An arginine on a helix of the target, with an aspartate one helical turn before it, set the tone of this site: charge in the middle, greasy leucines, valine and prolines around it. The target was a DUF86 domain-containing protein from Acetobacteraceae, and the binder was a 68-residue minibinder. Everything below, structures and outcomes alike, was computed; nothing was measured in an assay.

Target sequence: MIAQDLVQAAELALSMLNHRPNLLPVALDRLADETDRLLEFEGSPAAPFRDAGKRIANHLIVARAYLRVSPDQVLGALEDCLRQATLVLRLTEVLPLLPPPPLPAAWCTPARPRLAVIQGGRP
Starting binder sequence: SALGMSLEEIRRRLAEILREFAESELDEMPLSSEGERERKREELAEYYAEWIAHVLEYVEREKRRRRQ

Here is the predicted structure of the unmutated complex.
């Protein structure tokens, strides 16, 4: 569900850029909100999703910086957002569809000391 | 659903997807050479392989629970 909403928000932003550019800031705000939901997951099992969320957030910064300056830069940034969102969707489609969200602590072994050793899985 | 797939098929699909995740991560790193990029790729591959192993343990437990 989160992954589908994220992809839809990225697709909406691209549509607004092409067809309704005066509504693009609203679409960017929605994409940011969906990205924030992805970034709220914690622990080792959430790491690929948080990594993609950080990349989407960075591309959103680029899109907002070039808004009304360079449509080509905005387009490239939003295509990158959609690419990342699509990777997230593909990942969730392979994972089991279970009553709990796919990324919560239920997927962790209790391995927080292991995360501290790795460091690469922590911001 | 992933619960209808074999564990080996799940592993293969996750490995393919996470290879693309790794390339996205590498593209945003300040890497100075192809050798450095390859070392970081190997580190990410090990990290994601361990993540896949945890996912497969979870999937195996859920398959057993639903059969009982």
């Amino acid at each position: 569900m989160i992954a589908q909403d994220l992809v839809q928000a990225a697709e909406l932003a691209l549509s607004m850029l092409n067809h309704r550019p005066n509504l693009l800031p609203v679409a960017l705000d929605r994409l940011a909100d969906e990205t924030d939901r992805l970034l709220e997951f914690e622990g080792s099992p959430a790491a690929p999703f948080r990594d993609a969320g950080k990349r989407i957030a960075n591309h959103l910064i680029v899109a907002r910086a070039y808004l009304r300056v360079s449509p080509d830069q905005v387009l490239g940034a939003l295509e990158d957002c959609l690419r990342q969102a699509t990777l997230v969707l593909r990942l969730t489609e392979v994972l089991p569809l279970l009553p709990p969200p796919p990324l919560p602590a239920a997927w962790c072994t209790p391995a927080r000391p292991r995360l501290a050793v790795i460091q690469g899985g922590r911001p | 659903s992933a619960l209808g797939m074999s564990l080996e098929e799940i592993r293969r699909r996750l490995a393919e997807i996470l290879r693309e995740f790794a390339e996205s991560e590498l593209d945003e790193m300040p890497l100075s050479s192809e050798g450095e990029r390859e070392r970081k790729r190997e580190e990410l591959a090990e990290y994601y392989a361990e993540w896949i192993a945890h996912v497969l343990e979870y999937v195996e437990r859920e398959k057993r629970r639903r059969r009982q």

The arginine was R55 and the aspartate D51. In the starting model, helix 1 of the binder crossed both: its E25 formed a salt bridge with target R55 while lying close to the like-charged D51, and its S24 hydrogen-bonded to target Q84. Binder F21 packed on target P48, L87 and L91, and binder E20 paired with target R90. From helix 2, binder W51 packed among P45, P48, L91, L95 and W107 of the target.

The first mutant carried A2V in the N-terminal loop, with E57D and Y58F in helix 2. It was predicted to impair binding, so the starting design stayed the best design so far. A2 had packed on target V94, L95 and P96, and Y58 on P96 and W107, while E57 had no steady partner. The mutant's modelled placement was too uncertain to read new contacts, so the cause stayed open.

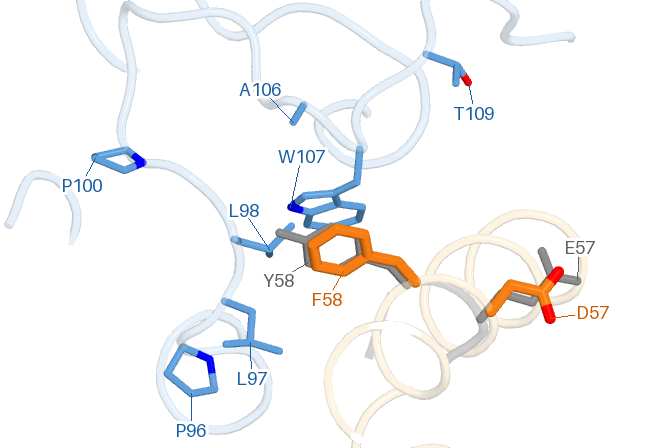
Close-up of the Y58F and E57D edits, old side chains gray, new ones orange, and target residues P96, L97, L98, P100, A106, W107 and T109 blue. The close-ups each come from a single predicted structure, whose polar contacts are dashed; the text counts only contacts that most of the models share.

The next mutant combined S1N in the loop with F21Q and E25M in helix 1. It was predicted to stabilize the complex by a large margin, and all three edits were carried forward. Q21 gave up packing on target P48 and L91 but kept L87 and gained hydrogen bonds to R55 and Q84. M25 lost the salt bridge to R55 yet still packed on it. Residue 1 touched nothing steadily in either version. A likely reason is that an uncharged side chain at 25 no longer faced D51's negative charge, though the gain belonged to the three edits together.

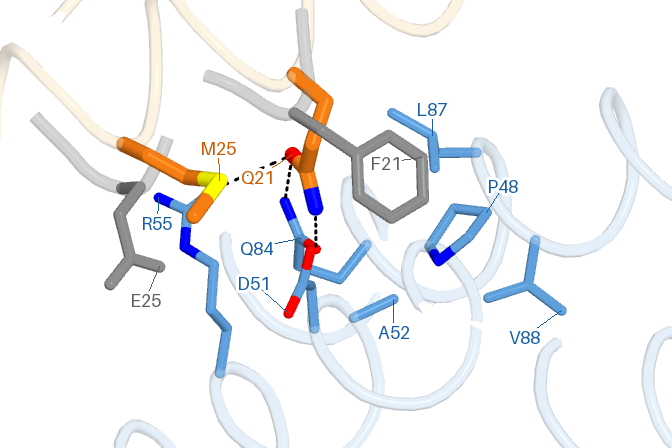
Close-up of the F21Q and E25M edits, with target residues P48, D51, A52, R55, Q84, L87 and V88.

N1W, Q21F and R61Q came next, putting phenylalanine back at 21. This mutant was predicted to destabilize the complex strongly, and the best design so far was kept. W1 found packing on target P96, and R61 had no steady contact before or after. F21 packed on target A52 and L87, but the hydrogen bonds from Q21 to R55 and Q84 were gone; phenylalanine's side chain cannot replace them, which may have contributed.

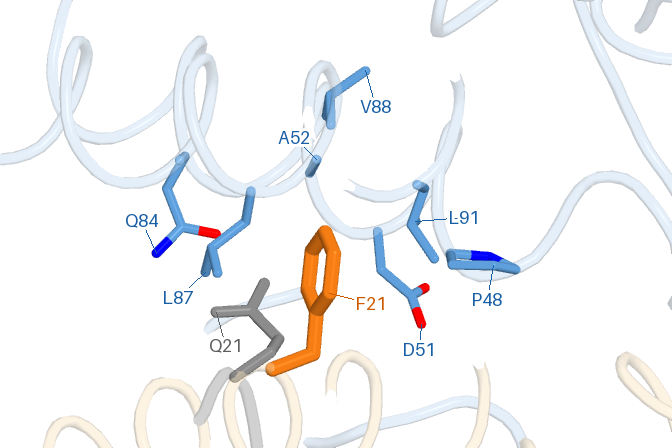
Close-up of the Q21F edit, with target residues P48, D51, A52, Q84, L87, V88 and L91.

Two helix 1 edits followed, S24Y and E28A. Together they were predicted to impair binding severely, and neither was kept. Y24 was not short of contacts: it packed on target R55, R83 and Q84 and hydrogen-bonded to H59. But E28 had held a salt bridge with R55, and A28 hardly reached it. Losing that charge pair probably hurt, although the bulkier Y24 may have mattered too.

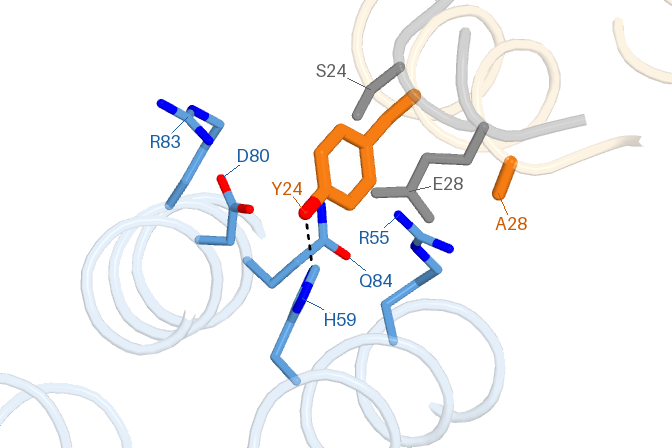
Close-up of the S24Y and E28A edits, with target residues R55, H59, D80, R83 and Q84.

The mutant with I10F and S24D in helix 1 and Y58L in helix 2 was tried next. It was predicted to destabilize the complex by a wide margin, leaving the best design so far in place. There, I10 packed on target V94, S24 hydrogen-bonded to R55 through both backbone and side chain, and Y58 packed on L98. No trustworthy arrangement emerged for the mutant, so the contacts could not say which edit was at fault.

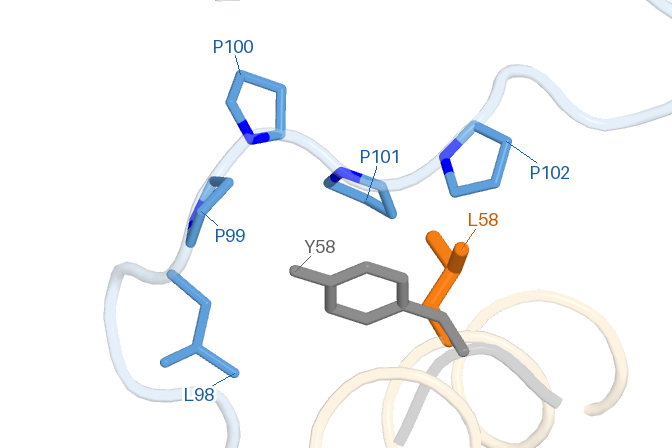
Close-up of the Y58L edit, the variant laid onto the earlier design's pose, with target residues L98, P99, P100, P101 and P102.

Helix 2 was then edited twice, with Y47Q and Y58I. The pair was predicted to impair binding, and the best design so far did not change. I58 still packed on target L98, as Y58 had. Y47 had packed on target A47 and D51 and hydrogen-bonded to D51; Q47 kept only a faint touch on A47. The lost hold on D51 was the more visible damage, though binder I10 also let go of V94.

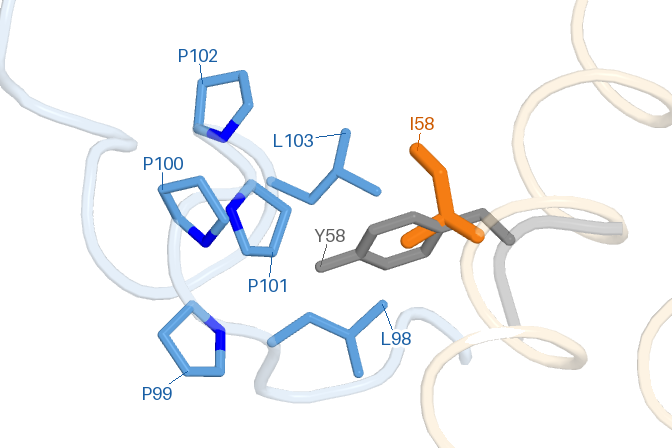
Close-up of the Y58I edit, with target residues L98, P99, P100, P101, P102 and L103.

Another mutant joined Q21F to E42R and Y58W, the last two in helix 2. It was predicted to be far less stable in complex with the target, and was set aside. F21 packed broadly on target A52, L87, V88 and L91, and W58 touched L98 and P101, while residue 42 stayed without a steady partner. Extra greasy contact had not compensated, it seems, for Q21's lost hydrogen bonds to R55 and Q84.

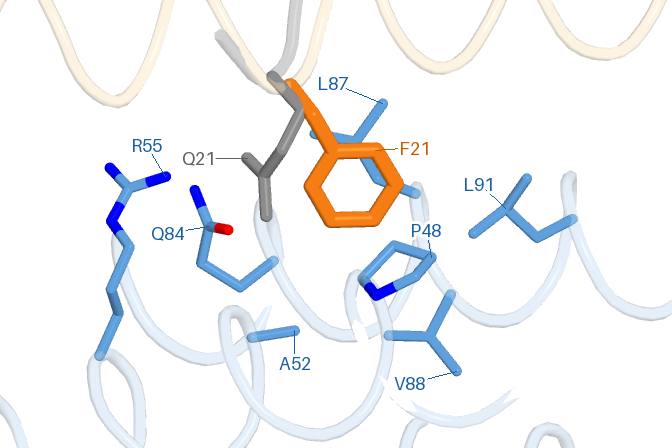
Close-up of the Q21F edit, with target residues P48, A52, R55, Q84, L87, V88 and L91.

Three edits to aspartate came next: N1D in the loop, E20D in helix 1 and E62D in helix 2. The mutant was predicted to impair binding greatly, and none was adopted. E20 had been salt-bridged to target R90, E62 had only brushed L98, and N1 had no steady contact. With no dependable model of the mutant, the contacts offered no explanation.

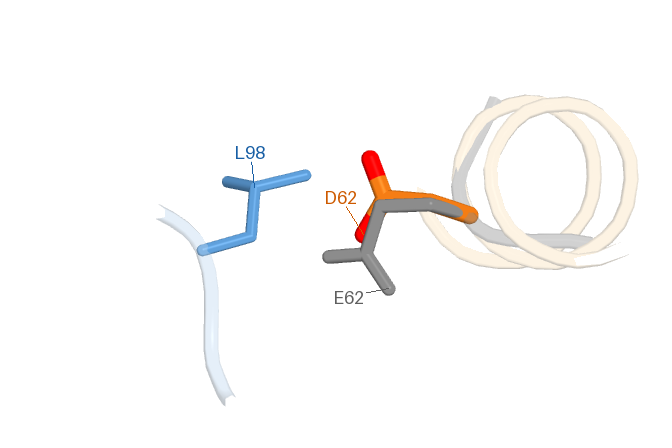
Close-up of the E62D edit, the variant laid onto the earlier design's pose, with target residue L98.

I10V in helix 1 was combined with Y47F and R66H in helix 2. This mutant, too, was predicted to destabilize the complex heavily, so the best design so far stood. V10 only grazed target V94, and H66 lost a slight touch on L98. F47 still packed on target A47 but no longer on D51, and without a hydroxyl it could not hydrogen-bond there. Binder Y48 lost its own bond to D51 as well.

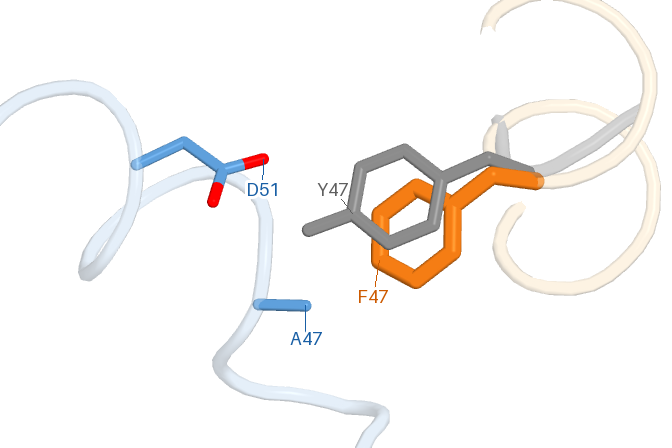
Close-up of the Y47F edit, the old binder laid onto the new pose, with target residues A47 and D51.

Next came I10M and E28N in helix 1, with Y47W in helix 2. The prediction was a large loss of binding, and nothing was carried forward. M10 lightly touched target V94 and L95. N28, having no charge, could not keep the salt bridge with R55, and W47 lost the contacts with D51. Either loss might account for the result.

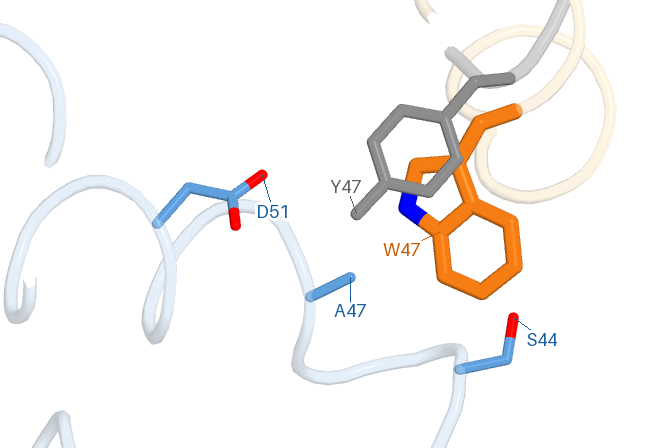
Close-up of the Y47W edit, with target residues S44, A47 and D51.

Position 47 changed again in a mutant with Y47E and E62L, both in helix 2. It was predicted to destabilize the complex, and the best design so far remained. L62 gained packing on target P96, and binder Y48 picked up A47. E47, however, left A47 and D51 for a faint touch on R50. Its negative charge was probably unwelcome near D51.

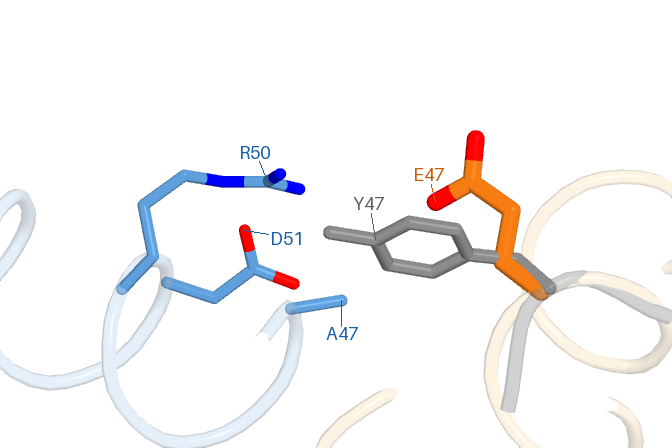
Close-up of the Y47E edit, with target residues A47, R50 and D51.

A quieter pair was L3M in the loop and R66Q near the end of helix 2. Binding was predicted to be essentially unchanged, and the edits were not kept. L3 had only brushed target P96, while M3 packed on L97; R66 had a slight touch on L98 that Q66 lost. Swapping one flexible or greasy side chain for another at the rim seemed to matter little.

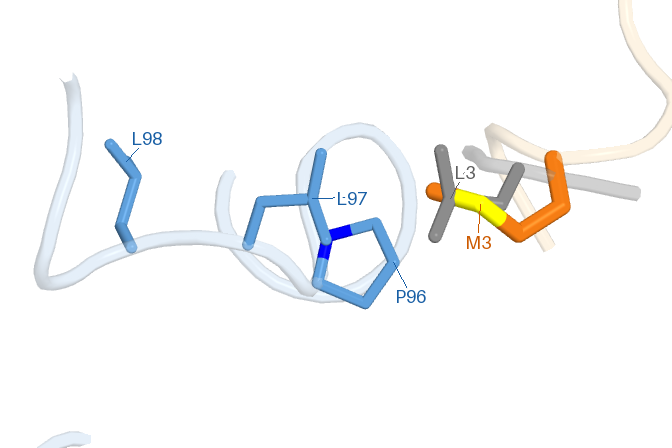
Close-up of the L3M edit, with target residues P96, L97 and L98.

E20L in helix 1 was paired with Y48R in helix 2. The mutant was predicted to impair binding by a large margin and was dropped. L20 packed on target L87 but gave up the salt bridge with R90, and R48 lost Y48's packing on P48 and hydrogen bond to D51. The binder also shifted on the target, so the damage could not be assigned to one edit.

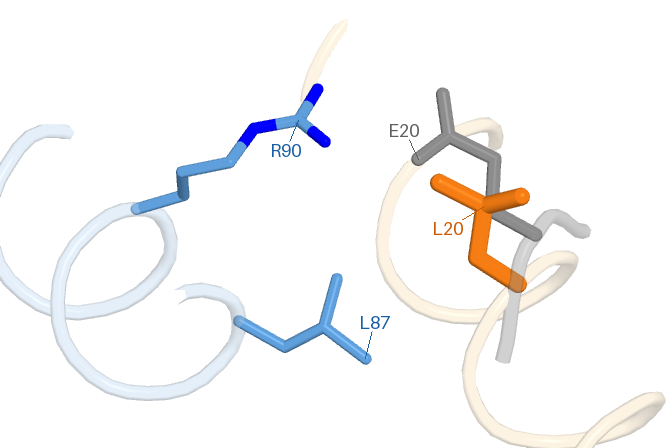
Close-up of the E20L edit, with target residues L87 and R90.

S24L and E28D, both in helix 1, were tried together. They were predicted to improve binding plainly, and both were carried forward. L24 gave up S24's hydrogen bonds to target R55 but packed on R55, R83, Q84 and L87. D28 kept the salt bridge with R55. Preserving that charge while adding greasy contact next to it may explain the gain, which the two edits shared.

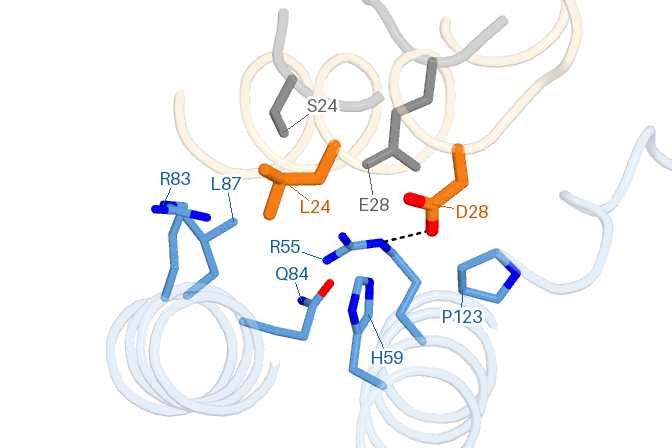
Close-up of the S24L and E28D edits, with target residues R55, H59, R83, Q84, L87 and P123.

The next mutant carried K40E and H54A in helix 2. It was predicted to leave stability much as it was, and the best design so far was retained. K40 had lightly touched target I118, and E40 lightly touched R114 instead; residue 54 had no steady contact either way. Such marginal contacts fit a flat result.

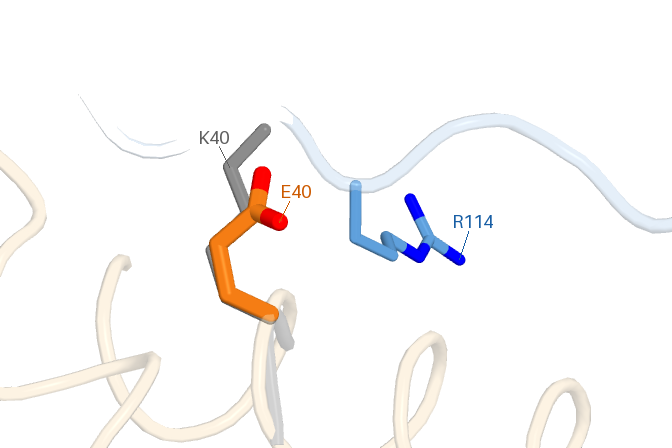
Close-up of the K40E edit, the old binder laid onto the new pose, with target residue R114.

M29Q, in the loop between the helices, was joined by W51L in helix 2. This was predicted to impair binding, so neither edit stayed. Q29 lost M29's packing on target I118. L51 kept P48 but lost P45, L95 and the side-chain hydrogen bond to P45's backbone. Leucine is smaller than tryptophan and cannot make that bond, a likely contributor, although the binder shifted too.

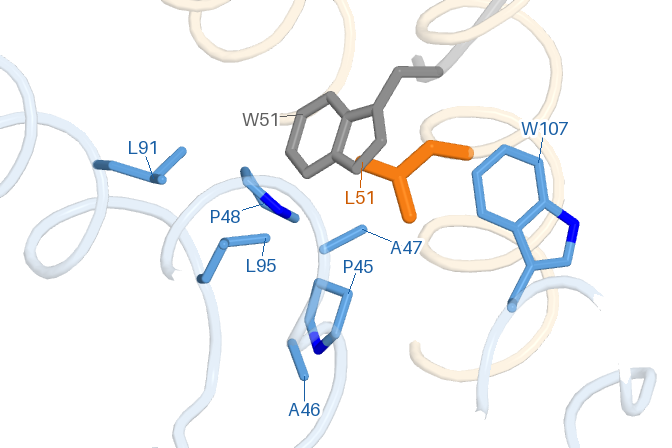
Close-up of the W51L edit, with target residues P45, A46, A47, P48, L91, L95 and W107.

I17R and Q21Y in helix 1 were combined with Y58E in helix 2. The mutant was predicted to destabilize the complex drastically, and the best design so far was left unchanged. I17 had packed on target R90 and L91, Q21 had hydrogen-bonded to Q84, and Y58 had packed on L98, P101, P102 and L103. The mutant's contacts could not be read reliably; a charge at 17 beside R90, or at 58 among greasy residues, would be a plausible problem.

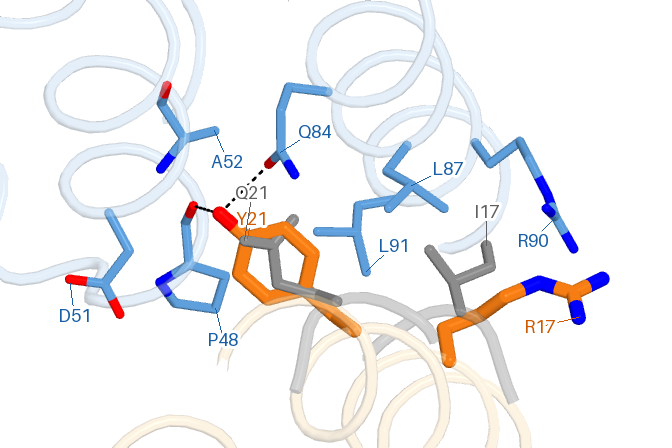
Close-up of the Q21Y and I17R edits, with target residues P48, D51, A52, Q84, L87, R90 and L91.

The overall best was therefore the starting design with S1N, F21Q, E25M, S24L and E28D, predicted to bind far better than the start.

Final binder sequence: NALGMSLEEIRRRLAEILREQAELMLDDMPLSSEGERERKREELAEYYAEWIAHVLEYVEREKRRRRQ

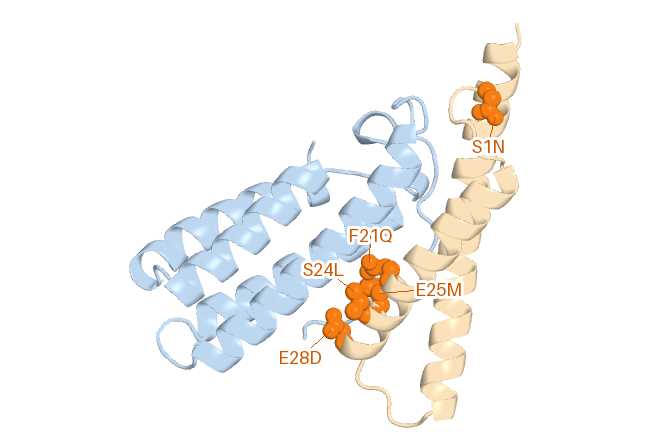
The whole final complex, target pale blue and binder pale orange, with side chains that differ from the start as orange spheres.

Overall, the predictions favored a binder that answered the target's central charges and packed on the greasy surface around them. Across from R55, binder position 28 seemed to need a negative charge: glutamate and aspartate both kept the salt bridge, while alanine and asparagine appeared only in losing mutants. Position 24 did well with leucine beside D28, whereas tyrosine and aspartate lost in other company. Methionine at 25 came in with a large gain, but was never tested alone.

Position 21 favored glutamine, near R55 and Q84; mutants with phenylalanine or tyrosine there lost each time, always alongside other edits. Position 47 gave the steadiest lesson: glutamine, phenylalanine, tryptophan and glutamate all lost tyrosine's hydrogen bond to D51, and every such mutant was predicted to be worse. Tyrosine at 48, glutamate at 20 facing R90, and tryptophan at 51 over P45, P48 and L95 also looked worth keeping, on thinner evidence. At 58, no replacement for tyrosine appeared in a winning mutant, but none was isolated.

The rim was more forgiving: L3M with R66Q, and K40E with H54A, changed little. What the predictions advised against was trading a charge pair or hydrogen bond at the center for greasy contact alone, or placing a negative charge near D51 where it has no positive partner.